Q: What is the target, and where is its site?

A: It is a bacterial DUF2249 domain-containing protein. The site spans helices, strands and loops, mixing hydrophobic and charged side chains. Every structure and binding effect discussed here is computed, not measured.

Q: The target sequence is: MSQAVTNDLDVRLLAPRDKHATIFARLLELTPGDALRIFNDHDPKPLQYQLQAEHAGEFSWEPEQQGPEEWIIRIRRVISAA

The starting binder, a nanobody numbered sequentially along its chain, is: QVQLVESGGGLVQAGDSLRLSCAASGLKDDNYIMGWFRQAPGREREFVASISWKYGISYGTDSVKGRFAISRDNAKNTMYLQMNSLKPEDTAVYYCAAFRPGSDGDDYQYWGQGTQVTVSS

In silico complex, binder last:
């Protein structure tokens, strides 16, 4: 499937203290159906767990590359069926 | 080793544009994060923008959002900062910097000597 990636964020560009707020601001700005693709130097498990806990059902977690030096994850805002 | 050299600074009027260049040499591979910082007299050095060398993905601080654009040209091993709609508060010495994620941690390890940008009102 050809998916246009409209928003890329290399987390390594951000200061450590800004990473969480920036990622969540970008995710909450997504139009349903769109995605944020993040690039990271480690498996972002804490982010994944927080999305599951605080935003269950709102985003899908779609790994594109799983290390060993680089993780690339596509996080898509789910289209609401309401 | 990695060496960074800035150029393109100068004296301009408010509202003008200016493009800074950062020539890089000695990079091991394309897995570097490159960035621009600035330091005004009497102030601490502050982050301006960064770019992933491999992917060209960029990030910029809110104070310059929409006015400055970071880019790179892999063929020339050069990073650029296009500065538009310059304001007197943009007056500073501008530094380019780099690090390699993982091996250098998450802190910039290589720095240029700086280039002065002065914006008169």
């Amino acid at each position: 499937m050809s998916q246009a990636v409209t928003n890329d964020l290399d987390v390594r560009l951000l200061a450590p203290r800004d990473k969480h707020a920036t990622i969540f601001a970008r995710l909450l700005e997504l139009t349903p159906g769109d995605a944020l693709r993040i690039f990271n130097d480690h498996d972002p498990k804490p982010l994944q767990y927080q999305l599951q806990a605080e935003h269950a059902g709102e985003f899908s977690w779609e790994p594109e590359q799983q290390g060993p030096e680089e993780w690339i994850i596509r996080i898509r805002r789910v289209i609401s069926a309401a | 080793q990695v060496q960074l050299v800035e150029s393109g600074g100068g004296l301009v009027q408010a509202g003008d544009s200016l493009r800074l260049s950062c020539a890089a040499s000695g990079l091991k591979d394309d897995n570097y994060i490159m960035g621009w910082f600035r330091q005004a007299p009497g102030r601490e050095r502050e982050f301006v923008a960064s770019i992933s060398w491999k992917y060209g993905i960029s990030y910029g601080t809110d104070s310059v959002k929409g006015r400055f654009a970071i880019s790179r040209d892999n063929a020339k091993n050069t990073m650029y900062l296009q500065m538009n709609s310059l304001k007197p508060e943009d007056t500073a010495v501008y530094y380019c910097a780099a690090f390699r994620p993982g091996s250098d941690g998450d802190d910039y390890q290589y720095w240029g000597q700086g280039t002065q940008v002065t914006v008169s009102s």

How do they meet?

A: In the model, the binder's CDR2 lies across target Asp8, Asp10, Leu13, Leu14 and Phe39, with binder Lys54 and Tyr55 reaching target Glu70. CDR1 and CDR3 meet target Arg12. This nanobody is the initial working design, against which variants are compared.

Q: In CDR2, Ser50 packs against target Leu13 and hydrogen-bonds to its backbone, Ser52 grazes target Asp10 and Leu13, and Tyr59 rests on target Leu13 and Leu14. Would S50V/S52K/Y59M outcompete the working design?

A: No, it is predicted to lose badly, and no reliable pose emerges. Valine cannot make the serine's hydrogen bond, and lysine may be too long for position 52.

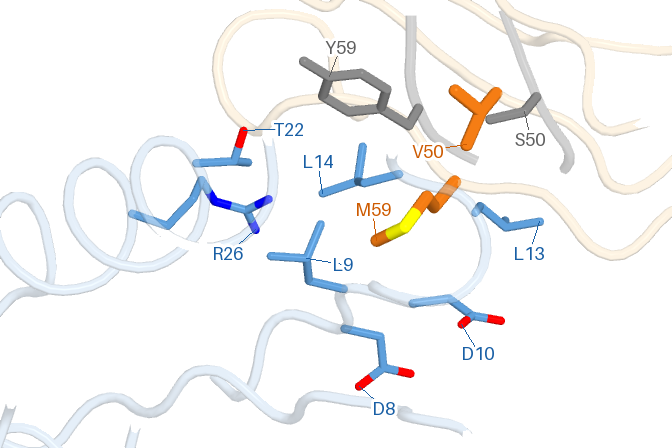
Y59M and S50V near target Leu13, Leu14 and Arg26, with old side chains gray, new ones orange and target residues blue. Only one of the repeated predictions is pictured each time, with dashes for its possible hydrogen bonds; the discussion ignores those that don't recur across predictions.

Q: I33D/S50N/F99Y alters Ser50, CDR1's Ile33, which lies against target Arg12 and Leu13, and CDR3's Phe99, which brushes that arginine. Should it go into affinity maturation?

A: No, it is predicted to undermine binding. Its placement is uncertain, but a charge at 33 plausibly suits the greasy target Leu13 poorly.

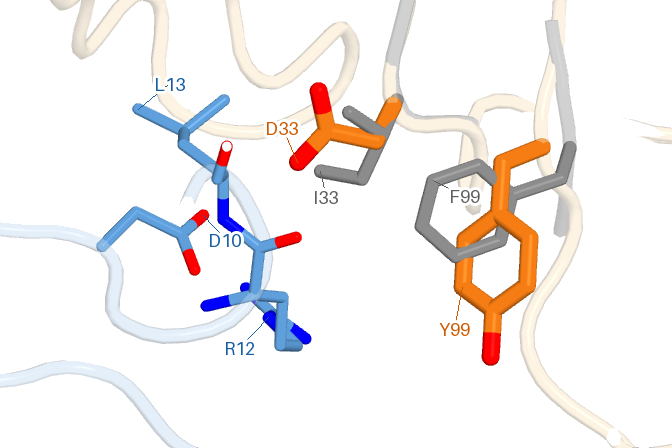
F99Y and I33D overlaid on the earlier pose, near target Arg12 and Leu13.

Q: S52N/P101S/G105S changes Ser52 and, in CDR3, Pro101, which rests on target Arg12, and Gly105, which has no steady contact. Is complex formation favoured?

A: It is predicted to be disfavoured. Without a dependable pose, the contacts cannot say which mutation is responsible.

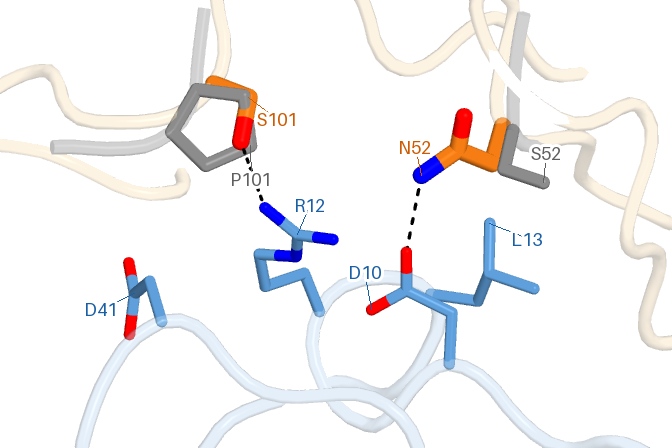
S52N and P101S near target Asp10, Arg12 and Leu13.

Q: CDR2's Tyr55 lies against target Phe39 and Glu70, hydrogen-bonding to the latter. Does replacing it along with Ser52 and Tyr59, in S52A/Y55N/Y59L, sacrifice predicted binding strength?

A: Yes, heavily, and the complex is left undefined. Asparagine probably lacks the reach and ring surface to serve both of Tyr55's partners, though the other mutations may contribute.

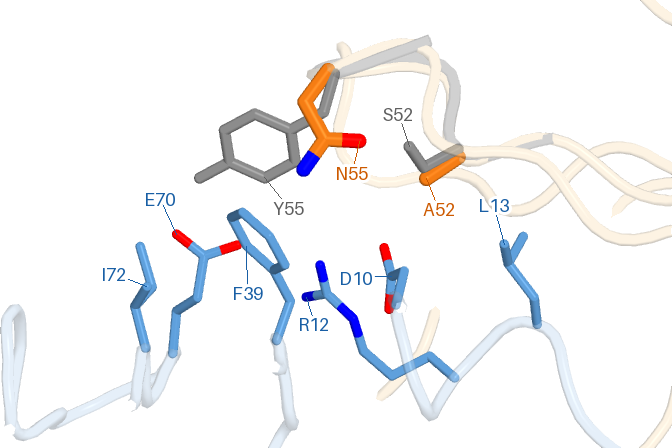
Y55N and S52A overlaid on the earlier pose, near target Asp10, Phe39 and Glu70.

Q: S50E/I51Y/S52P replaces both serines and the intervening Ile51, which just reaches target Leu13. Would it outcompete the working design?

A: No, it is expected to fall far behind, with no clear docking position. Glutamate may crowd target Leu13, while proline could distort CDR2.

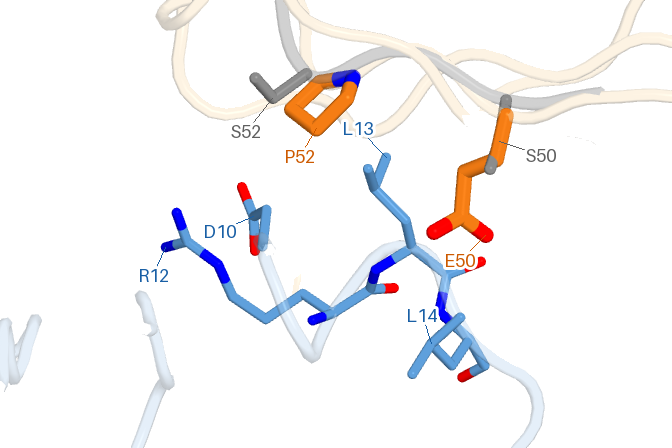
S50E and S52P overlaid on the earlier pose, near target Asp10 and Leu13.

Q: CDR2's Ile57 sits against target Asp8, Asp10 and Phe39, and CDR3's Gly102 skims target Asp41. Should S52T/I57K/G102P, which also alters Ser52, go into affinity maturation?

A: No, predicted binding drops sharply, and the pose is unresolved. Lysine might seem suited to the target's aspartates, but could cover its Phe39 less well. The other mutations prevent a verdict on lysine itself.

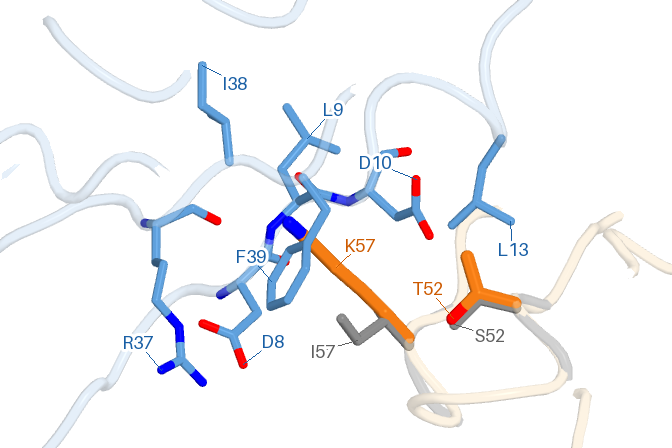
I57K and S52T overlaid on the earlier pose, near target Asp8, Asp10 and Phe39.

Q: I57L/Y59E changes that same isoleucine and the tyrosine on target Leu13 and Leu14. Is complex formation favoured?

A: Yes, the prediction favours it, and this becomes the working design. Leu57 keeps the isoleucine's partners. Glu59 still meets both leucines, adds target Leu9 and forms a salt bridge with target Arg26. Binder Asp106 also settles against target Pro16. Glutamate probably suits this spot because its stem can pack while its tip pairs with arginine, although neither mutation is tested alone.

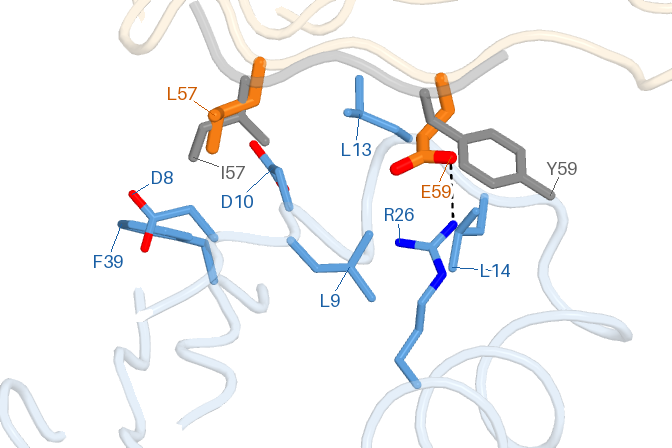
I57L and Y59E near target Leu9, Leu13, Arg26 and Phe39.

Q: Ser52 now packs against target Asp10, and Gly102 still skims target Asp41. Does S52N/G102T sacrifice predicted binding strength?

A: Yes, a great deal, leaving no trustworthy pose. Asparagine may not fit where serine nestles against the target.

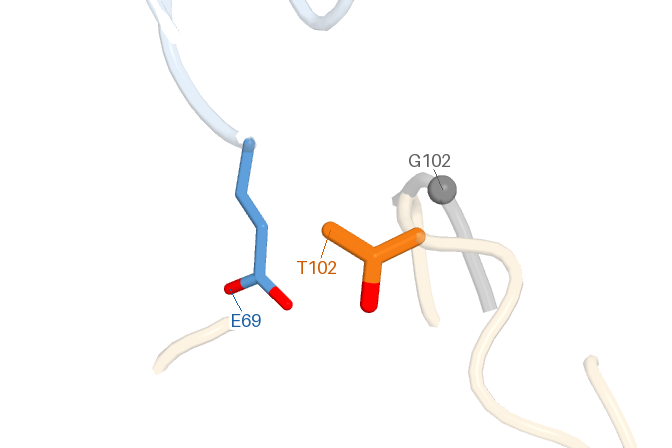
G102T overlaid on the earlier pose, near target Glu69.

Q: S52K/E59W/D106F replaces Ser52, the Glu59 paired with target Arg26, and CDR3's Asp106 on target Pro16. Would it outcompete the working design?

A: No, it is predicted to lose by a wide margin. The geometry is uncertain, but tryptophan cannot keep the salt bridge, and the added bulk may be hard to accommodate.

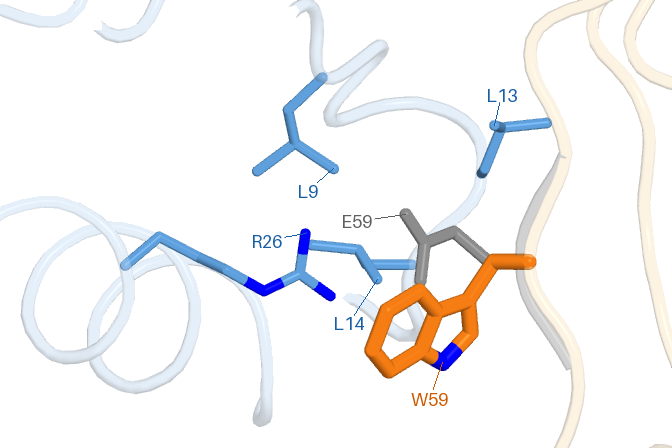
E59W overlaid on the earlier pose, near target Leu13, Leu14 and Arg26.

Q: Should S50T/S52N, altering the serines against target Leu13 and Asp10, go into affinity maturation?

A: No, it is expected to weaken binding severely. No convincing complex appears, which suggests that these positions leave little room even for modest enlargements.

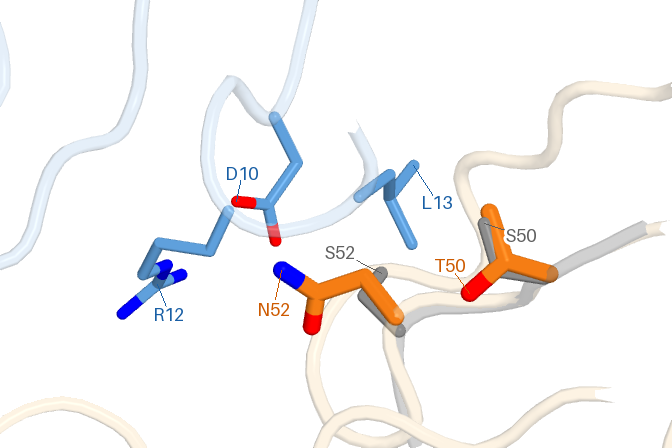
S50T and S52N overlaid on the earlier pose, near target Asp10 and Leu13.

Q: S50T/D104G/G105S changes Ser50, CDR3's Asp104, which has no steady partner, and Gly105, now grazing target Asp41. Is complex formation favoured?

A: It is strongly disfavoured in the prediction. Thr50 still touches target Leu13 but loses the backbone hydrogen bond, and neither Gly104 nor Ser105 makes a lasting contact. Threonine's extra methyl may misalign its hydroxyl, though the CDR3 mutations could also matter.

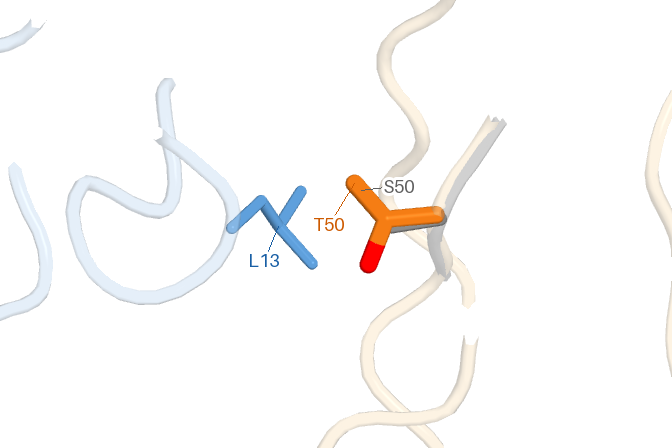
S50T beside target Leu13.

Q: Does G102T/D104G, replacing the glycine near target Asp41 and the unpartnered aspartate, sacrifice predicted binding strength?

A: Yes, it does. Thr102 reaches target Glu69 and Gly104 stays unengaged, while binder Glu59 slips off target Leu9. Glycine at 104 might loosen CDR3, but the contacts do not settle the cause.

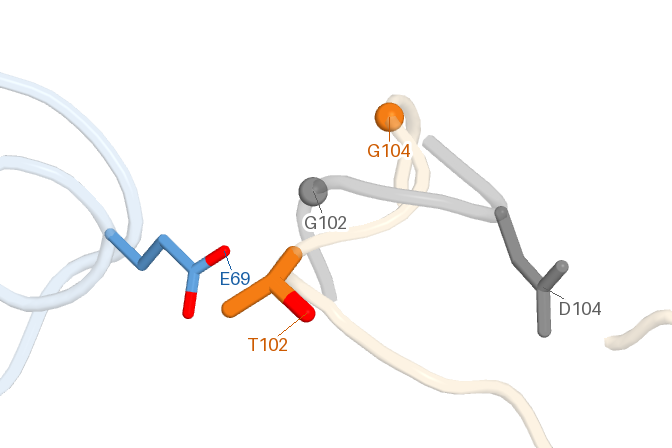
G102T and D104G near target Glu69.

Q: Ile51 brushes target Leu13, and Ser52 meets target Asp10. Would I51M/S52K outcompete the working design?

A: No, it is expected to trail far behind, without a credible pose. Any attraction between lysine and target Asp10 is perhaps outweighed by crowding.

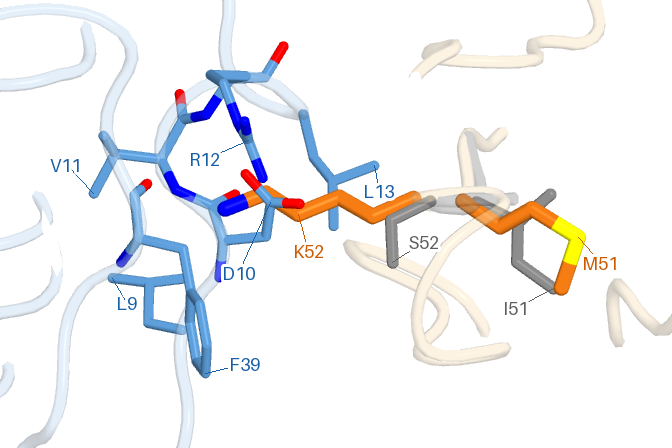
S52K and I51M overlaid on the earlier pose, near target Asp10 and Leu13.

Q: S52L/S58R/G102L alters Ser52, Gly102 and CDR2's Ser58, which lightly touches target Leu13. Should it go into affinity maturation?

A: No, the computed loss of binding is large. The arrangement is unclear, but each replacement adds bulk, and leucine offers the charged target Asp10 no polar partner.

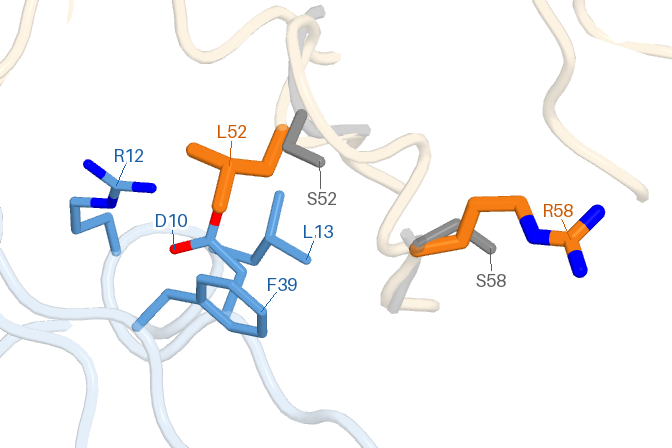
S52L and S58R overlaid on the earlier pose, near target Asp10 and Leu13.

Q: Is complex formation favoured by S52G/G102N, at the positions beside target Asp10 and Asp41?

A: It is predicted to be heavily disfavoured, with no settled pose. Glycine cannot crowd anything, so if position 52 is responsible, serine's hydroxyl or its influence on loop shape probably matters as well as its size.

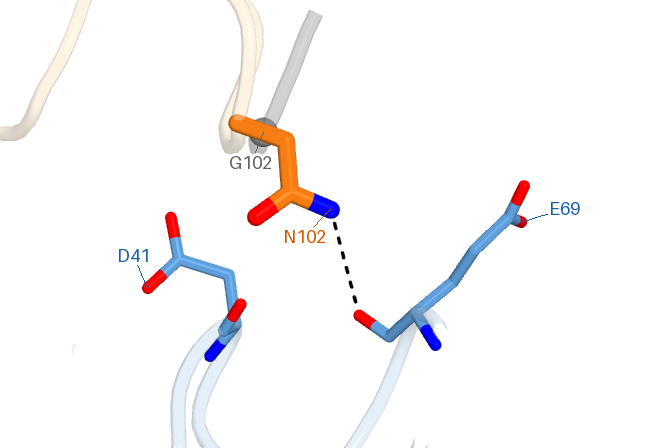
G102N near target Asp41 and Glu69.

Q: In CDR3, Phe99 brushes target Arg12, Pro101 rests on it, and Gly102 skims target Asp41. Does F99K/P101S/G102T sacrifice predicted binding strength?

A: No, predicted strength improves, and these mutations are kept. Lys99 hydrogen-bonds to the backbone of target Arg12. Ser101 retains the packing there and adds a hydrogen bond through its own backbone, plausibly using the amide hydrogen that proline lacks. Thr102 lies against target Glu69.

Elsewhere, binder Asp106 gains a salt bridge with target Lys19, while binder Lys54 loses its bridge to target Glu70. Like charges also draw close: binder Lys65 to target Arg26, and binder Asp104 to target Asp41. The new bonds presumably outweigh these costs. P101S and G102T also occur in losing variants, so the credit stays with the combination.

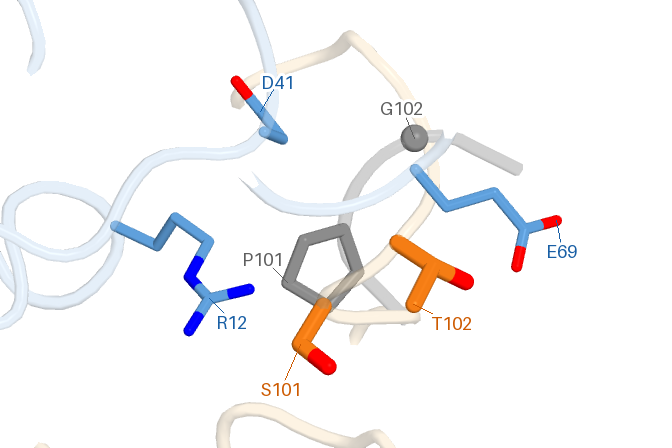
P101S and G102T near target Arg12, Asp41 and Glu69.

Q: Which design is best overall?

A: The one carrying I57L/Y59E/F99K/P101S/G102T. It is predicted to bind far better than the start, with moderate confidence in its interface.

Its sequence is: QVQLVESGGGLVQAGDSLRLSCAASGLKDDNYIMGWFRQAPGREREFVASISWKYGLSEGTDSVKGRFAISRDNAKNTMYLQMNSLKPEDTAVYYCAAKRSTSDGDDYQYWGQGTQVTVSS

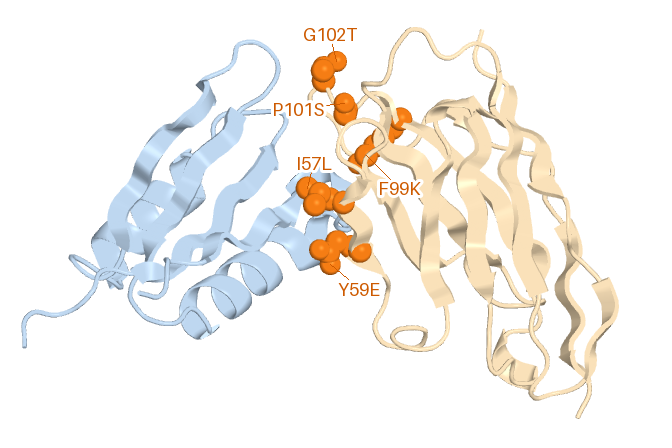
The final complex, with the target pale blue, the binder pale orange and side chains that differ from the start as orange spheres.

Q: What does this target want from a binder?

A: The predictions favour hydrophobic cover with well-placed polar partners. Binder Ile33 and Ser50 hold target Leu13, the serine bonding to its backbone. Tyr55 and an aliphatic residue at 57 cover target Phe39, with the tyrosine also bonding to target Glu70. Glutamate at 59 spans the target's leucines and Arg26. In CDR3, Lys99 and Ser101 provide hydrogen bonds to target Arg12, Thr102 meets target Glu69, and an acid at 106 pairs with target Lys19.

They argue against replacing binder Ser50 or Ser52, whether with something larger or, at 52, smaller. Every variant doing so fares worse, although each carries other mutations too. More tentatively, they discourage charge at 33 or 57, a short side chain at 55 and glycine at 104.